# Design review: a minibinder against a DUF1893 domain-containing protein

The target is a DUF1893 domain-containing protein from a Bacillota bacterium.

Target sequence: MEEAKALYALLENEGLTCVVSRDGALFRSEERGVRPLLHWLRADPAFCRGGLAADRVVGKAAAMLFVYGGIRAVYAGVVSEPALAVLRRAGVEADYGKLVPYIINRDRTGRCPMETLVLEVDDPAEAFALLDRKVS

Starting binder sequence: SRRREISDAEFERRLRLLLSFLRYMLRLYRKRRAEYRALKKSGASGKEIAKIAKKIKNDIETIAFILTVIAKLIRAYQQ

A model of the two together, with the target as the first chain:
């Protein structure tokens, strides 16, 4: 976990939203939501296998994608309770700055649409398929 | 007996990873130091100079944190 915290410090320094370290490579993004993860997973379903991630806000949708991609460890600035459960059930090391019950949308009117989409999903591969279809 | 130790292989893997983060940040720091010197030489506004100076301070703090993590790993490995 200390290495993922170091990666989070790098994320904060560069104003990133998501960074994945795997096999000496850094995959960096400033895009919000699950978009960077979907893009990388579409190009390579194993892009984060055994890797470390740092991410500002991890909801269940992002957690499902991290698990689907085979991530080893995640440090989240903010993690939701459903997301933490997904990560830990899959054996992913997970730590965070703040734990919240759920991720709300930007307008604070309710849950993020992607969180609603995967709310009842238990299978990371199913979550990927749903998110891939919805965010095309 | 001593507490559970980090294997040689695990230590090397974790150290290599942290050193890669450190090298990345040092490269970024050097780039921003060069930018700072260029802005000073060109007579850039105080606002522009303050902005890059803040980024350099953040680089130093990030580097220091990474060094702290490396030190923890070394201590854990040495027993």
């Amino acid at each position: 976990m200390e290495e993922a915290k170091a990666l989070y410090a790098l994320l904060e320094n560069e104003g990133l939203t998501c960074v994945v370290s795997r096999d000496g490579a850094l995959f960096r993004s400033e895009e919000r939501g699950v978009r960077p993860l979907l893009h990388w997973l579409r190009a390579d379903p194993a892009f984060c296998r055994g890797g470390l991630a740092a991410d500002r806000v991890v909801g269940k949708a992002a957690a499902m994608l991290f698990v689907y991609g085979g991530i080893r460890a995640v440090y989240a600035g903010v993690v939701s309770e459903p997301a933490l459960a997904v990560l830990r059930r899959a054996g992913v090391e997970a730590d965070y700055g703040k734990l919240v019950p759920y991720i709300i949308n930007r307008d604070r009117t309710g849950r993020c649409p992607m969180e609603t989409l995967v709310l009842e999903v238990d299978d990371p591969a199913e979550a990927f398929a749903l998110l891939d279809r919805k965010v095309s | 007996s001593r507490r559970r130790e980090i294997s040689d292989a695990e230590f090397e893997r974790r150290l290599r990873l942290l050193l890669s983060f450190l090298r990345y940040m040092l490269r970024l720091y050097r780039k921003r130091r060069a930018e700072y010197r260029a802005l000073k030489k060109s007579g850039a506004s105080g606002k522009e100079i303050a902005k890059i100076a803040k980024k350099i301070k953040n680089d130093i703090e990030t580097i220091a944190f990474i060094l702290t993590v490396i030190a923890k790993l070394i201590r854990a490995y040495q027993q």

All structures and binding outcomes here are computed, not measured.

## Binder residues facing the target's N-terminal helix

The first variant carries the binder replacement Thr62Tyr and is predicted to be a far worse binder. Thr62, on the binder's second helix, rests against target Ala9 and Asn13, whereas the tyrosine variant has no reliably modelled pose. A large ring may not fit where the helices approach so closely. The starting sequence remains the working design.

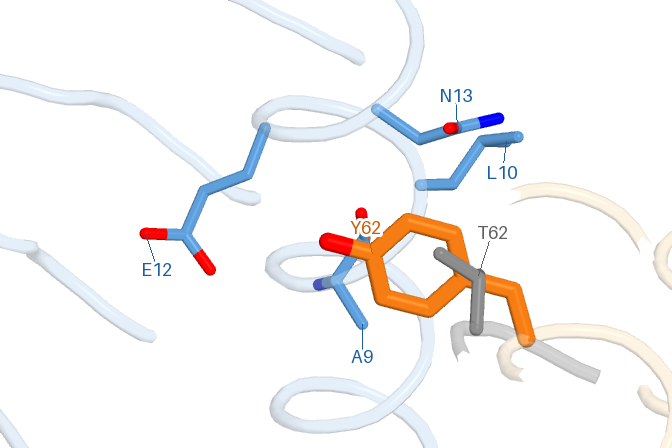
Thr62Tyr, with the old side chain in gray, the new one in orange, and target Ala9, Leu10, Glu12 and Asn13 in blue. Each close-up shows one of several predicted models, with close polar atoms joined by dashes; some don't hold up in repeat predictions, and the text doesn't count them.

With Leu28Phe, the binder is expected to hold more loosely than the working design. Leu28, on the binder's first helix, lies against target Glu14; the phenylalanine instead meets target Asp23 and Gly24 in a shifted pose. The hydrogen bond from binder Tyr24 to target Glu14 disappears, as does the backbone hydrogen bond between binder Asn58 and target Asn13. The new packing apparently fails to repay those losses.

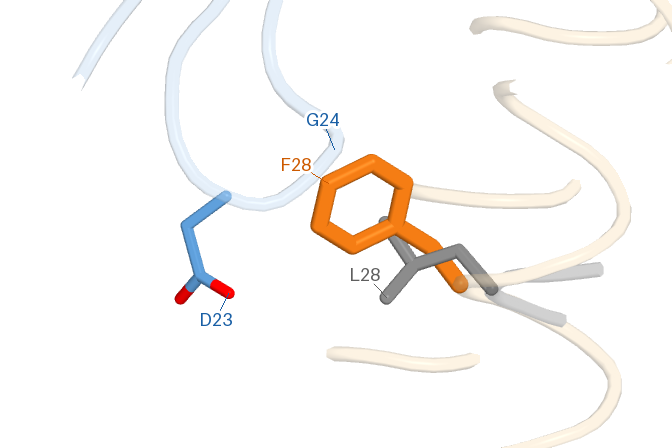
Leu28Phe with target Asp23 and Gly24, the old binder superimposed on the new pose.

The predicted effect of Lys72Tyr is that binding gets much weaker. Lys72, on the binder's second helix, only grazes target Glu2, yet the variant cannot be placed with confidence. A flexible, positive side chain may suit that acidic neighbor better than a rigid ring, but so slight a contact does not explain the size of the drop.

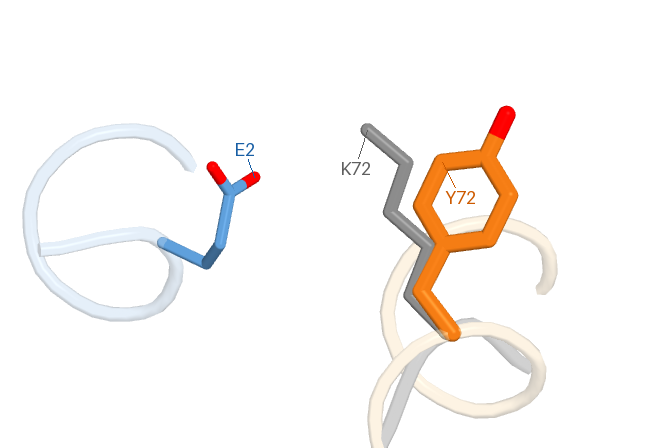
Lys72Tyr with target Glu2, the variant superimposed on the earlier design's pose.

Following Asp59Leu, modelled binding is greatly reduced. Asp59, on the binder's second helix, hydrogen-bonds to target Asn13. Leucine packs against that residue and makes a backbone hydrogen bond with it, but binder Asn58 and Thr62 lose their contacts there, and binder Phe65 leaves target Ala9. Although binder Met25 gains target Leu10, the result suggests that the polar network around target Asn13 is worth more than added hydrophobic surface.

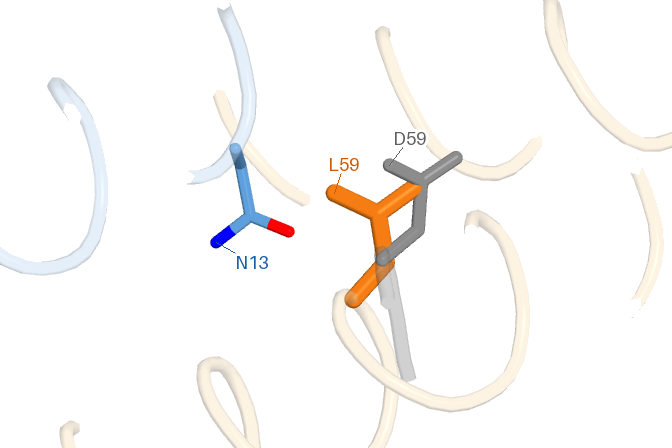
Asp59Leu beside target Asn13.

## The aromatic face of the binder's first helix

Phe21Leu probably makes a worse binder, according to the prediction. The binder's ring sits against target Ala6, Leu7 and Ser21, spanning helix and strand. Leucine keeps the helix contacts and trades target Ser21 for Leu26, while binder Arg32 gains a salt bridge to target Glu14. Hydrophobicity alone seems insufficient at a site that a broad, flat ring can fill.

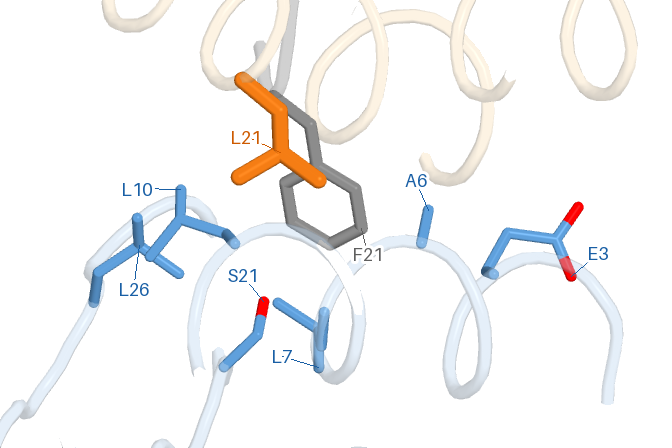
Phe21Leu among target Glu3, Ala6, Leu7, Leu10, Ser21 and Leu26.

The Tyr24Met variant is computed to bind far more loosely than the working design. Binder Tyr24 touches target Leu10, Glu14 and Leu26 and hydrogen-bonds to that glutamate; methionine retains only Leu26. Binder Phe21 picks up target Leu10, but binder Asn58 loses its backbone hydrogen bond with target Asn13. Tyrosine plausibly suits this mixed surface by offering a ring to the leucines and a hydroxyl to the acid.

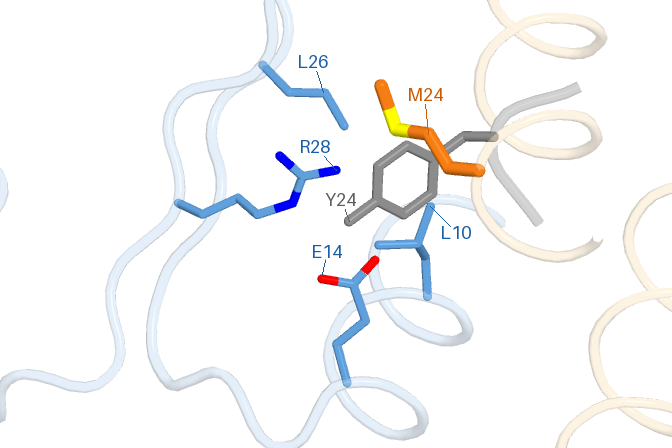
Tyr24Met with target Leu10, Glu14, Leu26 and Arg28.

## Along the binder's second helix

The expected effect of Thr68Glu is that binding gets stronger. Neither side chain makes a lasting contact with the target, though binder Met25 now packs against target Leu10. Glutamate favors helices more than threonine does, so the benefit may be indirect; the contacts do not settle the cause. This variant becomes the working design.

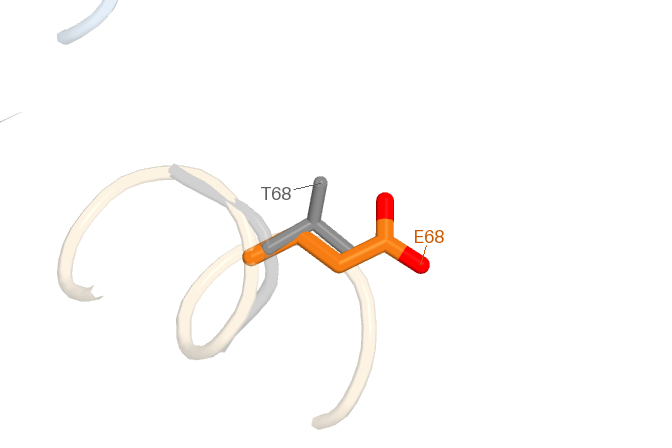
Thr68Glu, with no target residue near enough to be drawn.

Following Thr62Tyr, now alongside Glu68, predicted binding is sharply reduced. The binder threonine's fit against target Ala9 and Asn13 again gives way to an uncertain pose, consistent with too little room for the ring.

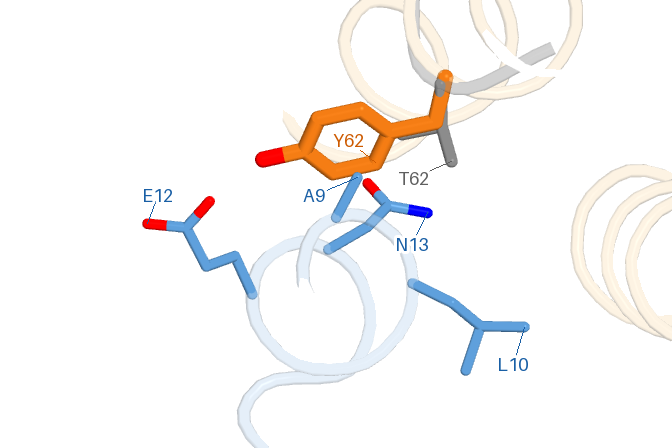
Thr62Tyr with target Ala9, Leu10, Glu12 and Asn13.

## The charged edge around target Glu2, Glu3 and Arg72

Arg13Ser is predicted to be a neutral change. Arg13, on the binder's first helix, lies near the like charge of target Arg72, while serine has no persistent target contact. Removing that apparent repulsion brings no clear benefit, perhaps because flexible arginines can avoid each other. The working design keeps Arg13.

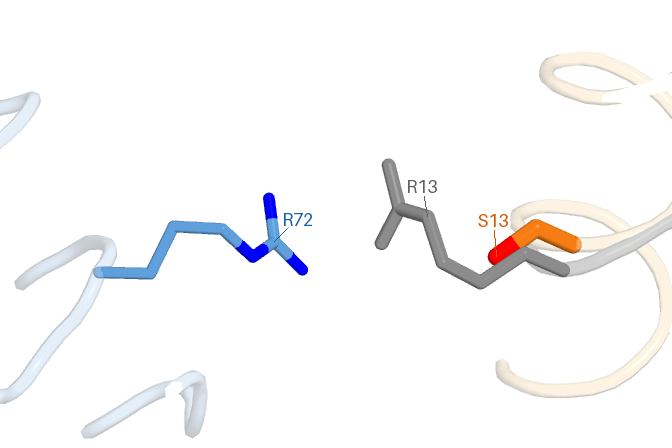
Arg13Ser with target Arg72.

With Arg14His, the modelled binder is likely looser than the working design. Arg14, also on the binder's first helix, packs against target Glu3 and forms a salt bridge with it. Histidine preserves the packing and offers a hydrogen bond, but it is shorter and mostly uncharged, so the missing charge pair is the probable cost.

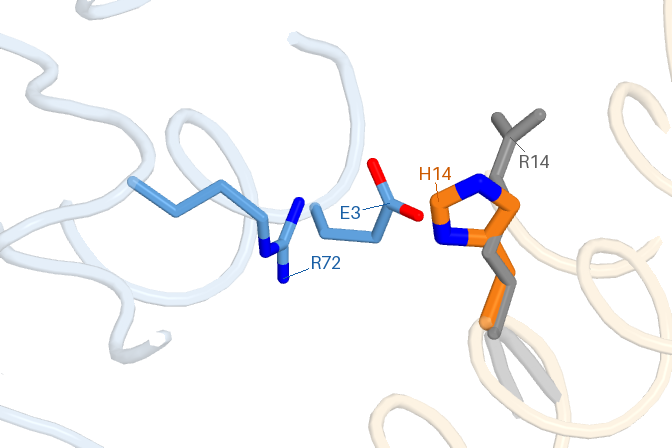
Arg14His with target Glu3 and Arg72.

The computed effect of Val69Gln is that binding gets stronger. At this position on the binder's second helix, both residues lie against target Glu2. Elsewhere, binder Arg14 gains a salt bridge to target Glu2 and binder Phe21 reaches target Glu3, while binder Met25 releases target Leu10. A longer, polar side chain may suit this acidic edge and help nearby residues settle. Gln69 joins Glu68 in the working design.

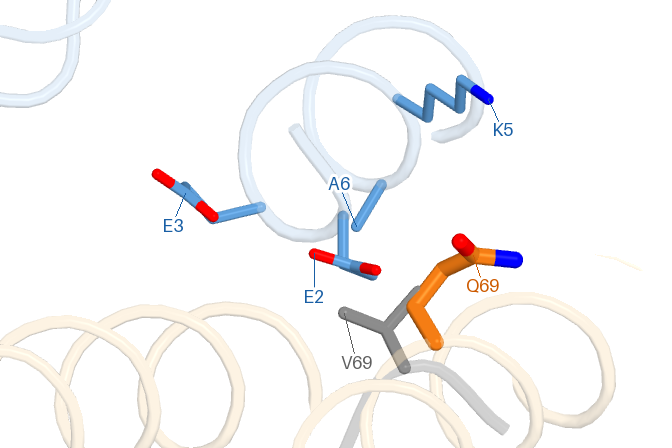
Val69Gln with target Glu2, Glu3, Lys5 and Ala6.

## In and around the hydrophobic center

Following Phe21Val, predicted binding is reduced. In the working design, binder Phe21 reaches target Glu3, Ala6, Leu7, Ser21, Leu26 and Leu52. Valine touches only target Ala6 and Leu10, and binder Phe65 loses target Ala6. As with leucine, a smaller aliphatic side chain appears to underfill the site.

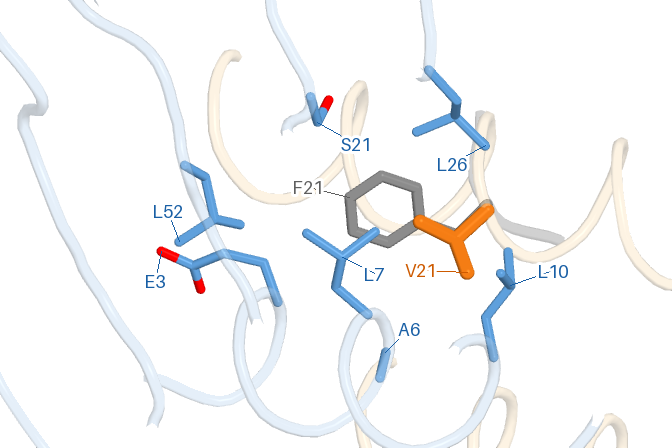
Phe21Val among target Glu3, Ala6, Leu7, Leu10, Ser21, Leu26 and Leu52.

Phe65Tyr is expected to make a far worse binder. Phe65, on the binder's second helix, covers target Lys5, Ala6 and Ala9. The variant adopts a different pose, with the tyrosine against target Leu10, Glu14, Leu26 and Arg28. Since only a hydroxyl is added, the original site may lack the space or a polar partner for it.

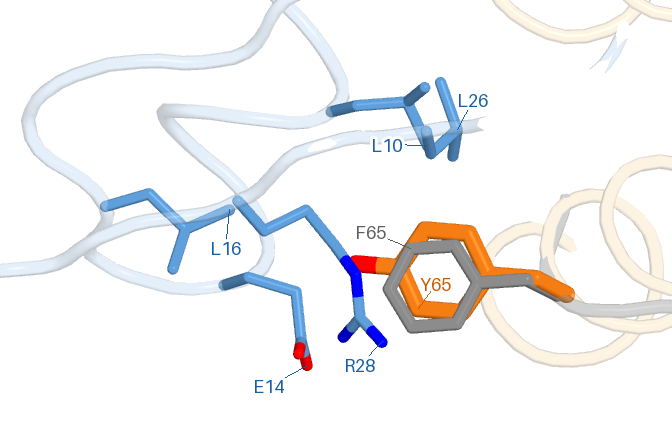
Phe65Tyr with target Leu10, Glu14, Leu16, Leu26 and Arg28, the old binder superimposed on the new pose.

With Thr62Tyr added to Glu68 and Gln69, the binder is predicted to be far looser than the working design. Binder Thr62 here hydrogen-bonds to target Asn13 besides packing against it and target Ala9. Tyrosine once more yields no dependable pose, which suggests a local problem that the accepted replacements do not relieve.

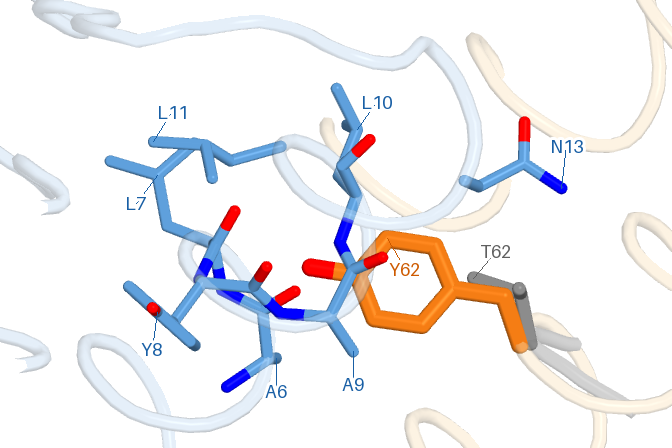
Thr62Tyr with target Ala6 through Leu11 and Asn13, the variant superimposed on the earlier design's pose.

The likely effect of Leu67Ile is that modelled binding gets neither stronger nor weaker. This position on the binder's second helix has no consistent target contact with either residue, which may explain its tolerance. Binder Ile66 gains a contact with target Ala6 without evident benefit, and Leu67 stays.

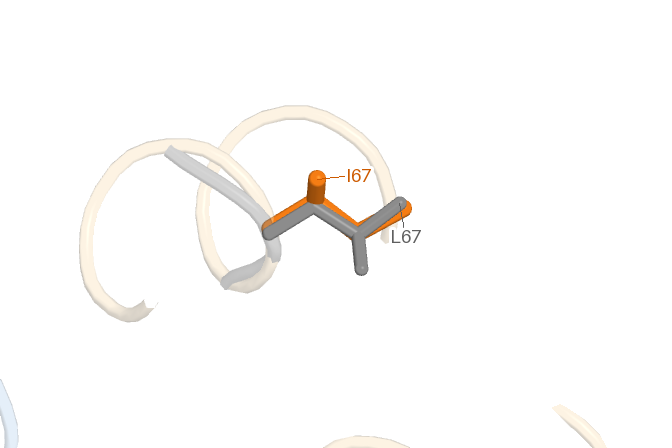
Leu67Ile, with no target residue close enough to show.

Following Leu17Gly, computed binding is greatly reduced. Leu17, on the binder's first helix, rests against target Glu3; glycine merely brushes target Ala6 and Ala9 in a different pose. Glycine both removes the side chain and tends to destabilize helices, and either effect could contribute.

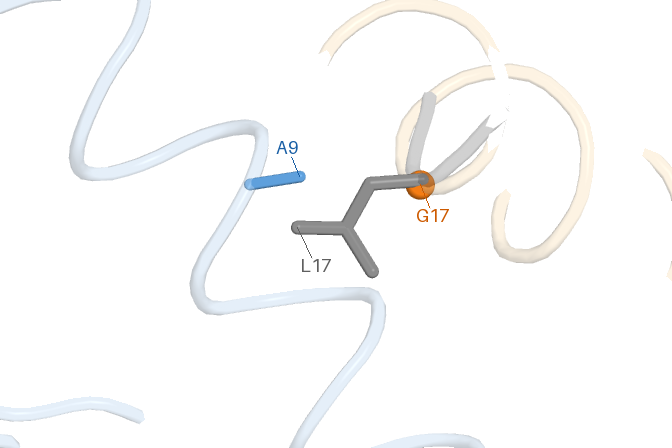
Leu17Gly with target Ala9, the old binder superimposed on the new pose.

## The interface as a whole

The best design carries Thr68Glu and Val69Gln. It is predicted to bind far better than the start, and its interface is modelled with confidence.

Final binder sequence: SRRREISDAEFERRLRLLLSFLRYMLRLYRKRRAEYRALKKSGASGKEIAKIAKKIKNDIETIAFILEQIAKLIRAYQQ

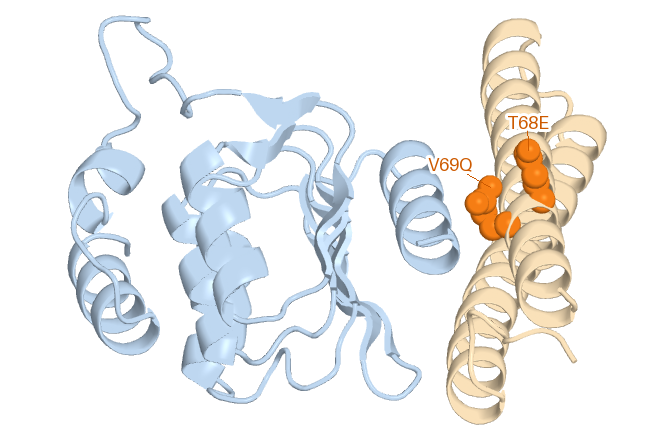
The final complex, with the target in pale blue, the binder in pale orange, and side chains that differ from the start as orange spheres.

The predictions favor a binder whose two helices lie along the target's N-terminal helix, with aromatic residues at the center. Binder position 21 prefers phenylalanine, bridging the target's helix and strands. Position 24 prefers tyrosine, which packs against target leucines and, in the final design, hydrogen-bonds to target Glu14 and Arg28. Position 65 prefers an unhydroxylated ring over target Ala6 and Ala9. Leucines at binder positions 17 and 28 flank this center.

At the ends, the predictions favor polar chemistry: binder Asn58, Asp59 and a compact Thr62 around target Asn13, and binder Arg14, Gln69 and Lys72 at the acidic patch of target Glu2 and Glu3. Binder Glu68 is favored despite having no stable target contact, while positions 13 and 67 tolerate the replacements tried.

On the binder, the predictions argue against shrinking positions 17 or 21, removing the ring and hydroxyl at 24, giving up the charge at 14, making 59 hydrophobic, or placing phenylalanine at 28 or tyrosine at 62, 65 or 72.